Designing an antibody Fv against an NHLP-related RiPP peptide

The target is an NHLP-related RiPP peptide from Xanthomonadales.

Target sequence (residues named without a prefix): MPTNSNLEALFDKLANDDGFRSRLEANPAAALGELGIEVPAAMKNETVNLPSKEAVQAKRAQWLAQAHDAPHAMMIFFCLK

Starting Fv (heavy chain H: and light chain L:, each numbered sequentially): VH: QVQLVQSGAEVKKPGSSVKVSCKASGGSIELVPISWVRQAPGQGLEWMGWIILFNDNTNYAQKFQGRVIITADESSNTAYMELNSLKSEDTAVYYCAKLFVPVSEDVDPDSENNKDIWGQGTMVTVSS VL: DIVLTQTPLSLPVSLGDQASISCRSSQSVDPDDILNVLHWYLQKPGQSPKLLIYKASNRYSGVPDRFSGSGSGTDFTLKISRVEAEDLGVYFCSQLNNGKRITFGAGTKLELK

The predicted pose of the binder on its target:
Amino acid sequence: MPTNSNLEALFDKLANDDGFRSRLEANPAAALGELGIEVPAAMKNETVNLPSKEAVQAKRAQWLAQAHDAPHAMMIFFCLK
Amino acid sequence: QVQLVQSGAEVKKPGSSVKVSCKASGGSIELVPISWVRQAPGQGLEWMGWIILFNDNTNYAQKFQGRVIITADESSNTAYMELNSLKSEDTAVYYCAKLFVPVSEDVDPDSENNKDIWGQGTMVTVSS
Amino acid sequence: DIVLTQTPLSLPVSLGDQASISCRSSQSVDPDDILNVLHWYLQKPGQSPKLLIYKASNRYSGVPDRFSGSGSGTDFTLKISRVEAEDLGVYFCSQLNNGKRITFGAGTKLELK
Repeated sequence: MPTNSNLEALFDKLANDDGFRSRLEANPAAALGELGIEVPAAMKNETVNLPSKEAVQAKRAQWLAQAHDAPHAMMIFFCLK
Repeated sequence: QVQLVQSGAEVKKPGSSVKVSCKASGGSIELVPISWVRQAPGQGLEWMGWIILFNDNTNYAQKFQGRVIITADESSNTAYMELNSLKSEDTAVYYCAKLFVPVSEDVDPDSENNKDIWGQGTMVTVSS
Repeated sequence: DIVLTQTPLSLPVSLGDQASISCRSSQSVDPDDILNVLHWYLQKPGQSPKLLIYKASNRYSGVPDRFSGSGSGTDFTLKISRVEAEDLGVYFCSQLNNGKRITFGAGTKLELK
């Protein structure tokens, strides 16, 4: 399950790293694995629906605080589409 | 504590549309699904659909596909449900709810994001 | 879509009785599948539904020990060991389907004889 530092890295990448965003959309399990975030086996073949970089930049602190309280819920919502 | 507060009761004519709002207070709901569930008088619960405010991802029950539109305004922490082409059988109480979705055995049910929270309900009456 | 069939639809009881409510799913629920989970709710008159049991057998926070859930595959049961007046109302099972959709059973009304 994601730690606080893993979640900070994720939001930083989502806000700023086009290459990571592309890798995450192509293979969520592999891209999250770069950050030490394991994806449950039931979710490995799910796609992701990413927020815009601008939305992440604007809301990073708010979303990080909410994700810290329930980090496993974030993984579901990234993987469901 | 997160609370879901819905807009007030509505009386509508057949063929019209209704849009019910659901505002979260005491916390943010952007990262969890917000569902809409209706209940006709004396009847059971019908799940209509959900939205994740974070990315506007929606899923609709097949029965309501094409008639329901669920939207959100992230800046006001508010979800909306619009039901079109109303009929008398759409008379019901409409709830918004943050339904608990446990993803592991170690999920803390007392965590704020894991709490099962229902709005107060909005009565929509469709009559000529 | 998944169909949840509850039996009985009405369950008259006396206070202190044991009560048992069944929910049958049209699709098997794998206990290791986090995307297909079954819950139980209670709705008292004039109130919104309240979560009682999650993932078939786990009591939600604040739910008394007299409530228990069990079952696997397609057959699930909610039991109340000694019915109290505050337990009266309509019980619904619900199932999350592939992490995307939710279904409710038709409900079981627990009422006094």

Every structure and binding outcome here is computed, and none has been measured.

1. The first variant combines H:E30Q, H:L31W and H:W50L, and is expected to be a weaker binder than the starting design. In CDR-H1, H:Glu30 originally forms a salt bridge with target Lys59, and H:Leu31 lies against Trp63, Gln66, Ala67 and Met74. In CDR-H2, H:Trp50 touches Leu80. The variant cannot be placed reliably, so lost charge and altered bulk are both possible causes. The starting design remains the incumbent, the best so far.

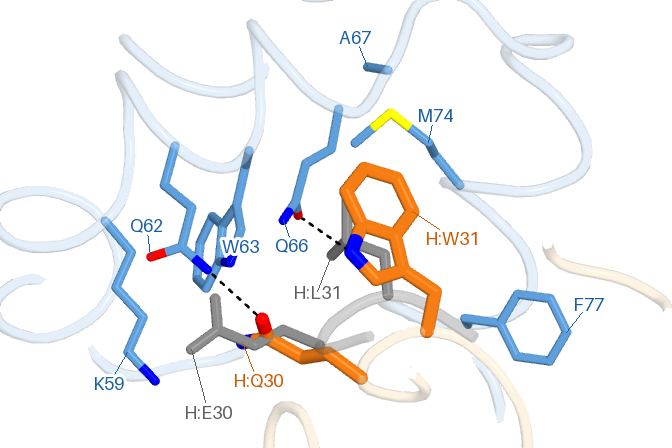
H:L31W and H:E30Q near target Lys59, Trp63 and Gln66, with old side chains gray, new ones orange and target residues blue. Only one of the repeated predictions is pictured each time, with dashes for its possible hydrogen bonds; the text counts only contacts that most of the models share.

2. H:E30D alone gives a large predicted gain and is carried forward. Like glutamate, aspartate pairs with Lys59, hydrogen-bonds to Gln62 and Trp63, and rests against Trp63. Its backbone now also bonds to Gln66. That difference hardly explains so large an effect, but a side chain one methylene shorter may hold the same charge in place with less flexibility.

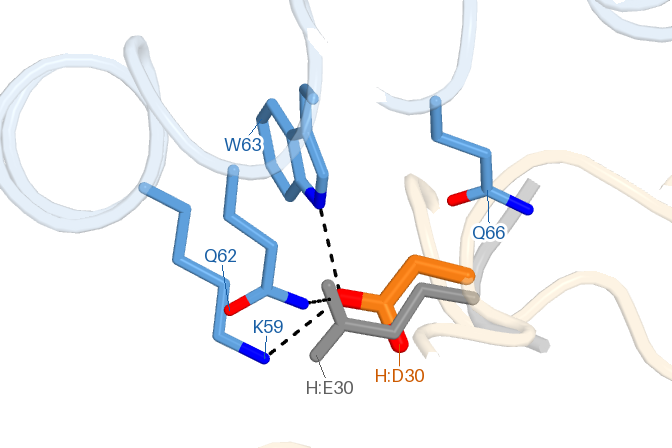
H:E30D beside target Lys59, Gln62, Trp63 and Gln66.

3. Together, H:N55T, H:S111G and H:N113D are predicted to destabilize the complex greatly. In the incumbent, H:Asn55 of CDR-H2 hydrogen-bonds to Asn49, while in CDR-H3 H:Ser111 bonds to the Asp69 backbone and H:Asn113 to Gln66. No dependable structure emerges. Glycine and aspartate both lack a side-chain hydrogen-bond donor, which may matter, but the effects cannot be separated.

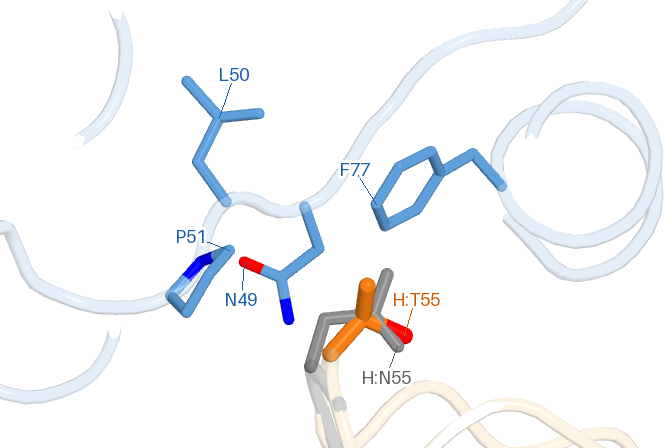
H:N55T near target Asn49, Leu50 and Pro51.

4. With H:L31Q and H:N57E, the Fv is expected to be a much weaker binder. H:Leu31 normally sits against Trp63, Gln66 and Ala67, and H:Asn57 in CDR-H2 bonds to Asn49 and touches Lys81. The new contacts are uncertain. A polar amide may suit the leucine's site poorly, though the added charge could also contribute.

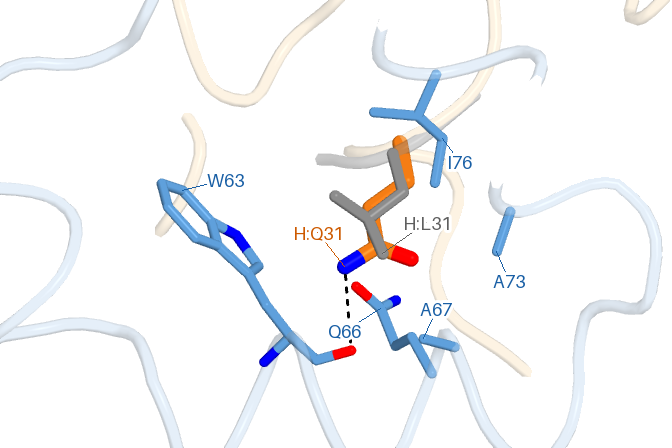
H:L31Q near target Trp63, Gln66 and Ala67.

5. Pairing H:N55P with H:N113S is predicted to diminish binding. Proline, which has no hydrogen to donate, still touches Asn49 but loses the hydrogen bonds to it. The shorter H:Ser113 gives up Gln66 and Ala70 for contact with Asp69. Bonds from H:Ser28 and H:Leu31 to Gln66 also disappear, suggesting that the polar network loosens beyond the replaced positions.

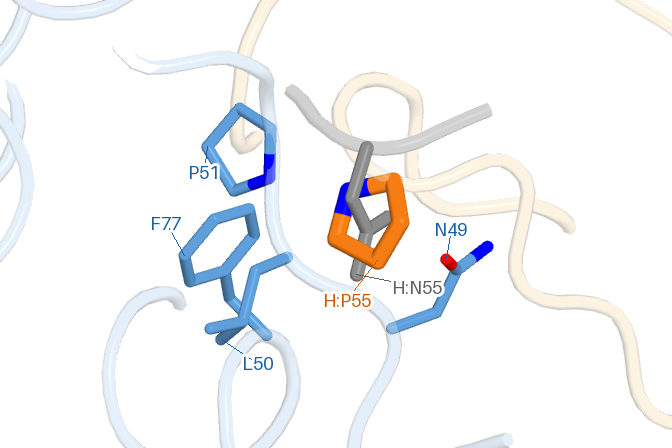
H:N55P beside target Asn49, Leu50 and Pro51.

6. H:L31E on its own brings a large predicted loss. The incumbent's leucine covers Trp63, Gln66 and Ala67 on a target helix, whereas the variant has no trustworthy binding geometry. Burying a carboxylate is costly without a countercharge, so this site probably needs a nonpolar side chain.

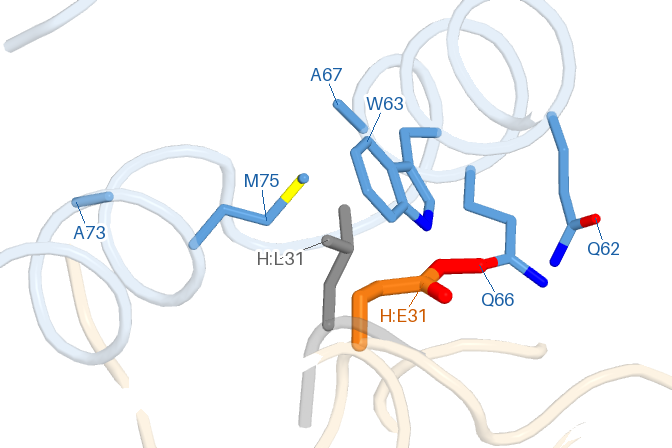
H:L31E near target Trp63, Gln66 and Ala67.

7. A variant carrying H:S28Y, H:L31G and H:N113L is predicted to diminish binding sharply. All three original residues hydrogen-bond to Gln66, H:Leu31 through its backbone. Where the replacements would sit is unresolved. Crowding by tyrosine, a cavity left by glycine and removal of the asparagine amide are all plausible causes.

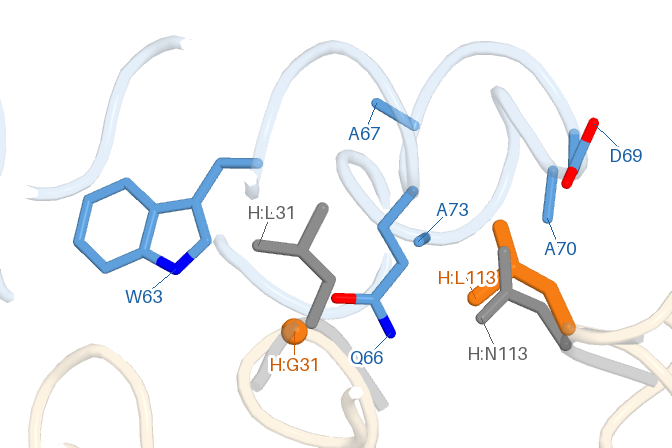
H:L31G and H:N113L laid onto the incumbent's pose, near target Trp63, Gln66 and Ala70.

8. H:S104Y, in CDR-H3, leaves predicted binding essentially unchanged, and the incumbent stays. Serine touches His72, but tyrosine finds no lasting partner, and neighboring H:Val103 loses His72 too. These contacts appear to contribute little in this design.

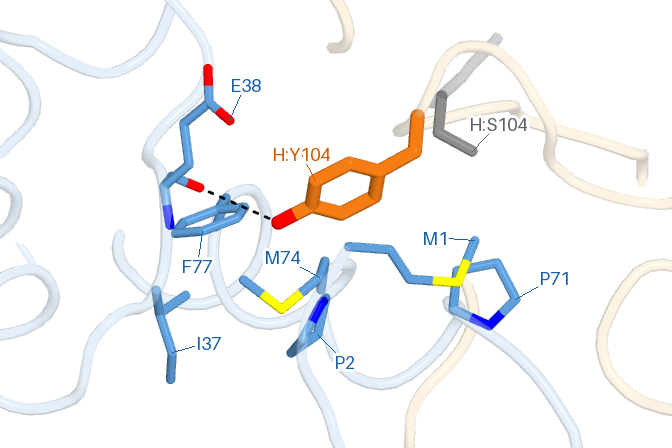
H:S104Y with target Pro71, Met74 and Phe77.

9. The CDR-H2 replacements H:I52M and H:N57R are predicted to destabilize the complex. H:Met52 meets Cys79 where isoleucine met Ile76, and H:Arg57 touches Asn49 without the former hydrogen bond. The binding geometry shifts, adding contacts with Leu80 and Lys81 elsewhere while shedding some with Lys59, Gln62 and Gln66. Gains at the target's tail apparently do not repay losses along that helix.

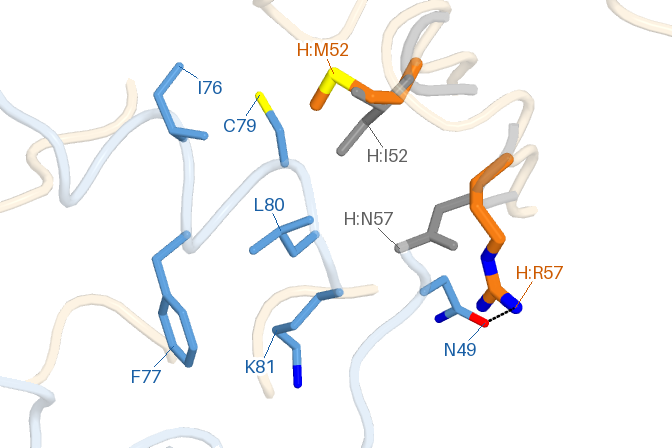
H:N57R and H:I52M near target Asn49, Ile76 and Cys79.

10. Combining H:D30I with L:L35P produces a large predicted loss. Isoleucine cannot reproduce the salt bridge from H:Asp30 to Lys59, and proline may reshape CDR-L1, where L:Leu35 touches Ala42 and Met43. The missing charge is a likely cause, but the modelled complex is too uncertain to apportion blame.

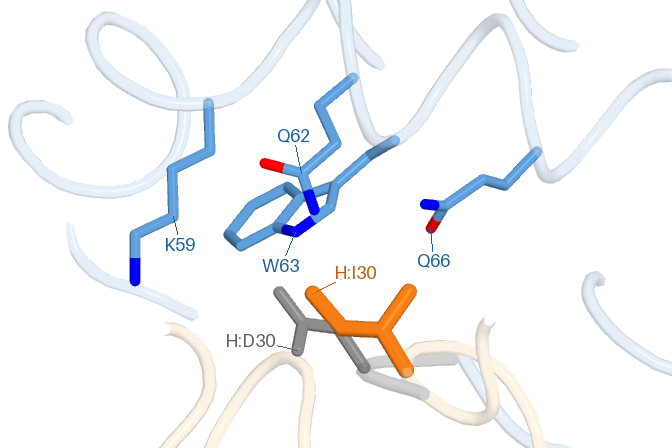
H:D30I beside target Lys59, Gln62 and Trp63.

11. With L:L35Y alone, predicted binding holds about level, so the replacement is not kept. Tyrosine retains the leucine's contacts with Ala42 and Met43 and also reaches Pro40. There seems to be room for a ring here, but extra contact need not mean extra stability.

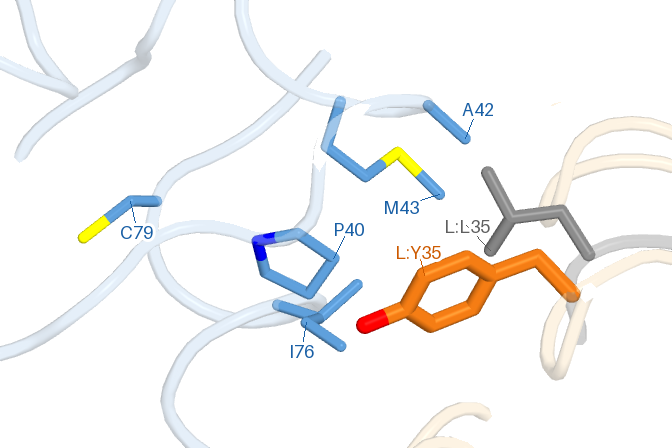
L:L35Y beside target Pro40, Ala42 and Met43.

12. H:I29V and H:S104D together are predicted to boost binding, and this variant becomes the incumbent. H:Val29 only grazes Gln66, as isoleucine did, while H:Asp104 lies against Pro71 instead of His72. The partners shift, bringing H:Asn55 against Leu50 and parting H:Asp30 from Gln62 and H:Val103 from His72. These exchanges do not clearly explain the gain or assign it to either replacement.

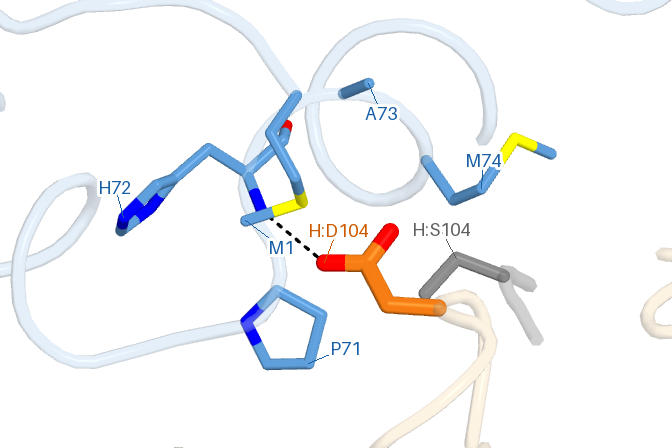
H:S104D near target Pro71, His72 and Ala73.

13. The variant with H:I52A and H:F54L is expected to be a far weaker binder. H:Ile52 touches Phe78 in the incumbent, but alanine makes no persistent contact. H:Leu54 keeps the phenylalanine's contacts with Pro51 and Trp63 and loses Phe11 and Cys79. Shrinking both CDR-H2 side chains probably leaves this hydrophobic surface poorly filled.

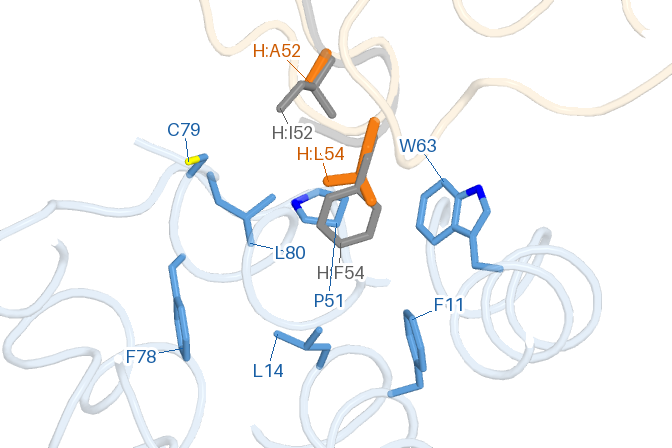
H:F54L and H:I52A near target Phe11, Pro51, Trp63 and Phe78.

14. H:S28K by itself is predicted to destabilize the complex severely. Serine bonds to Gln66 through both hydroxyl and backbone, while the lysine variant settles into no reliable arrangement. A long, positive side chain may fit badly here, or be repelled by Lys59 on the same target helix.

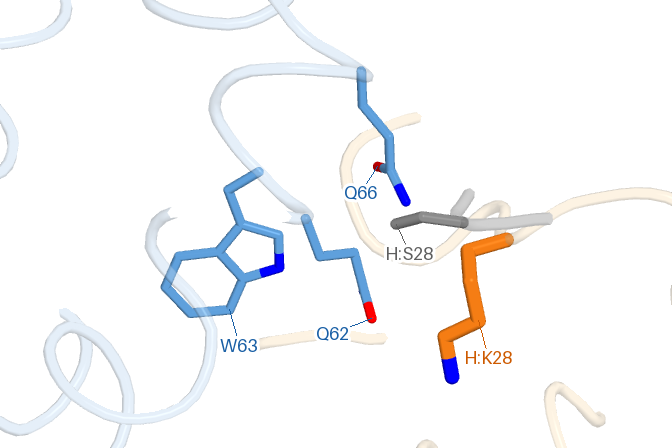
H:S28K beside target Gln62, Trp63 and Gln66.

15. Changing adjacent CDR-H1 residues through H:V29L, H:D30L and H:L31M leads to a large predicted loss. The incumbent uses this stretch to engage Lys59, Trp63, Gln66 and Ala67, and the variant's contacts cannot be established. As in variant 10, a nonpolar residue displaces H:Asp30, which suggests, without isolating it, a need for the carboxylate.

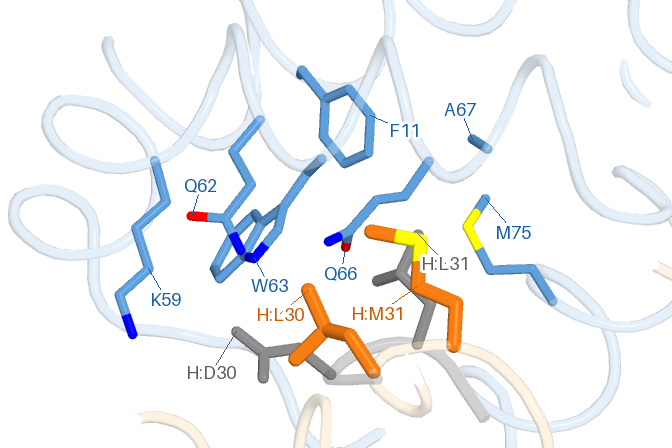
H:L31M and H:D30L near target Lys59, Trp63 and Gln66.

16. Introducing H:I52F, H:D56L and H:S111L is predicted to stabilize the complex, and all three are carried forward. H:Phe52 keeps Phe78 and adds Phe77. H:Leu56, like the aspartate before it, has no regular partner, and H:Leu111 leans on Asp69 instead of bonding to its backbone. Elsewhere H:Phe54 gains Met74, H:Val101 gains Ala73 and H:Val103 regains His72, although H:Asn113 loses its bonds to Gln66. Better nonpolar packing plausibly outweighs the lost hydrogen bonds, but the credit belongs to the set.

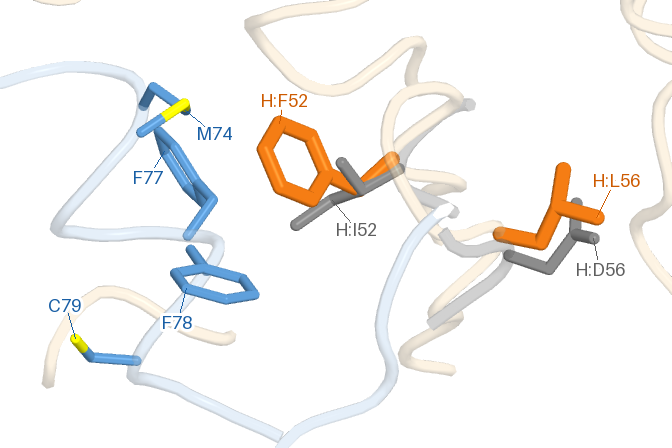
H:I52F and H:D56L with target Met74, Phe77 and Phe78.

17. H:F54I, H:N113Q and L:I34W are jointly predicted to diminish binding greatly. H:Ile54 loses the ring's contacts with Phe11 and Met74, and H:Phe52 slips off Phe78. H:Gln113 still bonds to Asp69 but leaves Gln66. In CDR-L1, L:Trp34 keeps Ile76 and adds Pro40 and His72. As in variant 13, removing the H:Phe54 ring may be the costly step.

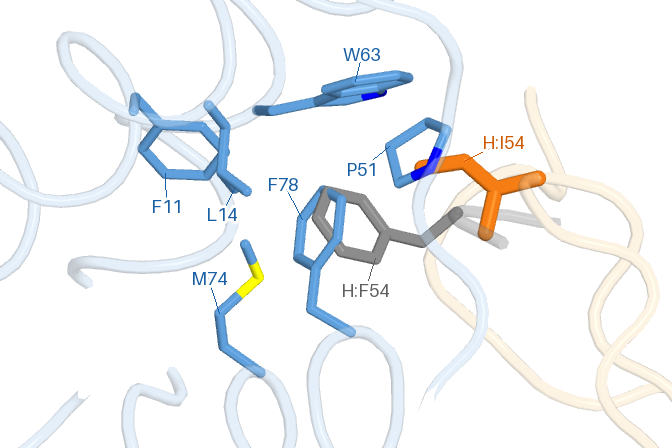
H:F54I among target Phe11, Pro51, Trp63, Met74 and Phe78.

18. With H:S28Y, H:D30E and H:V101E, the design is expected to be a much weaker binder. H:Tyr28 touches Gln62 and Gln66 but lacks serine's hydrogen bond. H:Glu30 keeps the salt bridge and even adds hydrogen bonds, yet it reverses the replacement favored in variant 2. In CDR-H3, H:Glu101 exchanges valine's contacts with Ala73 and Phe77 for Phe78, putting a charge against a nonpolar ring. Each change could contribute.

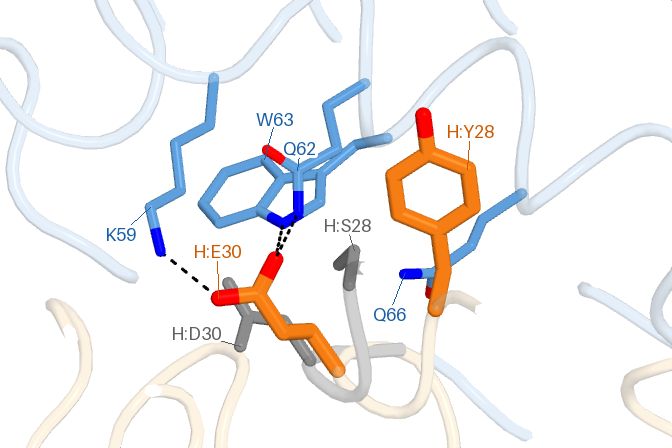
H:D30E and H:S28Y beside target Lys59, Gln62, Trp63 and Gln66.

The best design overall is variant 16, which carries H:I29V, H:E30D, H:I52F, H:D56L, H:S104D and H:S111L. Its interface is modelled with confidence, and it is expected to be a far stronger binder than the starting Fv.

Final sequence: VH: QVQLVQSGAEVKKPGSSVKVSCKASGGSVDLVPISWVRQAPGQGLEWMGWIFLFNLNTNYAQKFQGRVIITADESSNTAYMELNSLKSEDTAVYYCAKLFVPVDEDVDPDLENNKDIWGQGTMVTVSS VL: DIVLTQTPLSLPVSLGDQASISCRSSQSVDPDDILNVLHWYLQKPGQSPKLLIYKASNRYSGVPDRFSGSGSGTDFTLKISRVEAEDLGVYFCSQLNNGKRITFGAGTKLELK

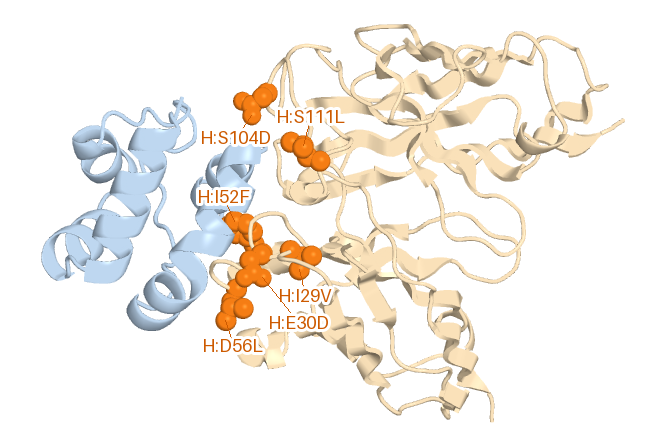
The whole final complex, with the target pale blue, the binder pale orange and side chains that differ from the start as orange spheres.

The predictions favor a binder whose CDR-H1 closely matches the target helix from Lys59 to Ala67. That means a small hydrogen-bonding H:Ser28 at Gln66, a short acidic H:Asp30 at Lys59, and a nonpolar H:Leu31 against Trp63. Single replacements support each of these preferences.

With less certainty, because the evidence comes from combined replacements, they favor aromatic H:Phe52 against Phe77 and Phe78, and H:Phe54 among Phe11, Pro51, Trp63 and Met74. Beside these rings, the amides of H:Asn55 and H:Asn57 bond to Asn49. In CDR-H3, nonpolar H:Val101 covers Ala73 and Phe77, and polar H:Asn113 meets Gln66 and Asp69.

The predictions argue against lysine in place of H:Ser28, glutamate in place of H:Leu31, lengthening or neutralizing H:Asp30, and shrinking the hydrophobic residues of CDR-H2. Added bulk at the edges, such as H:Tyr104 or L:Tyr35, brings no predicted gain.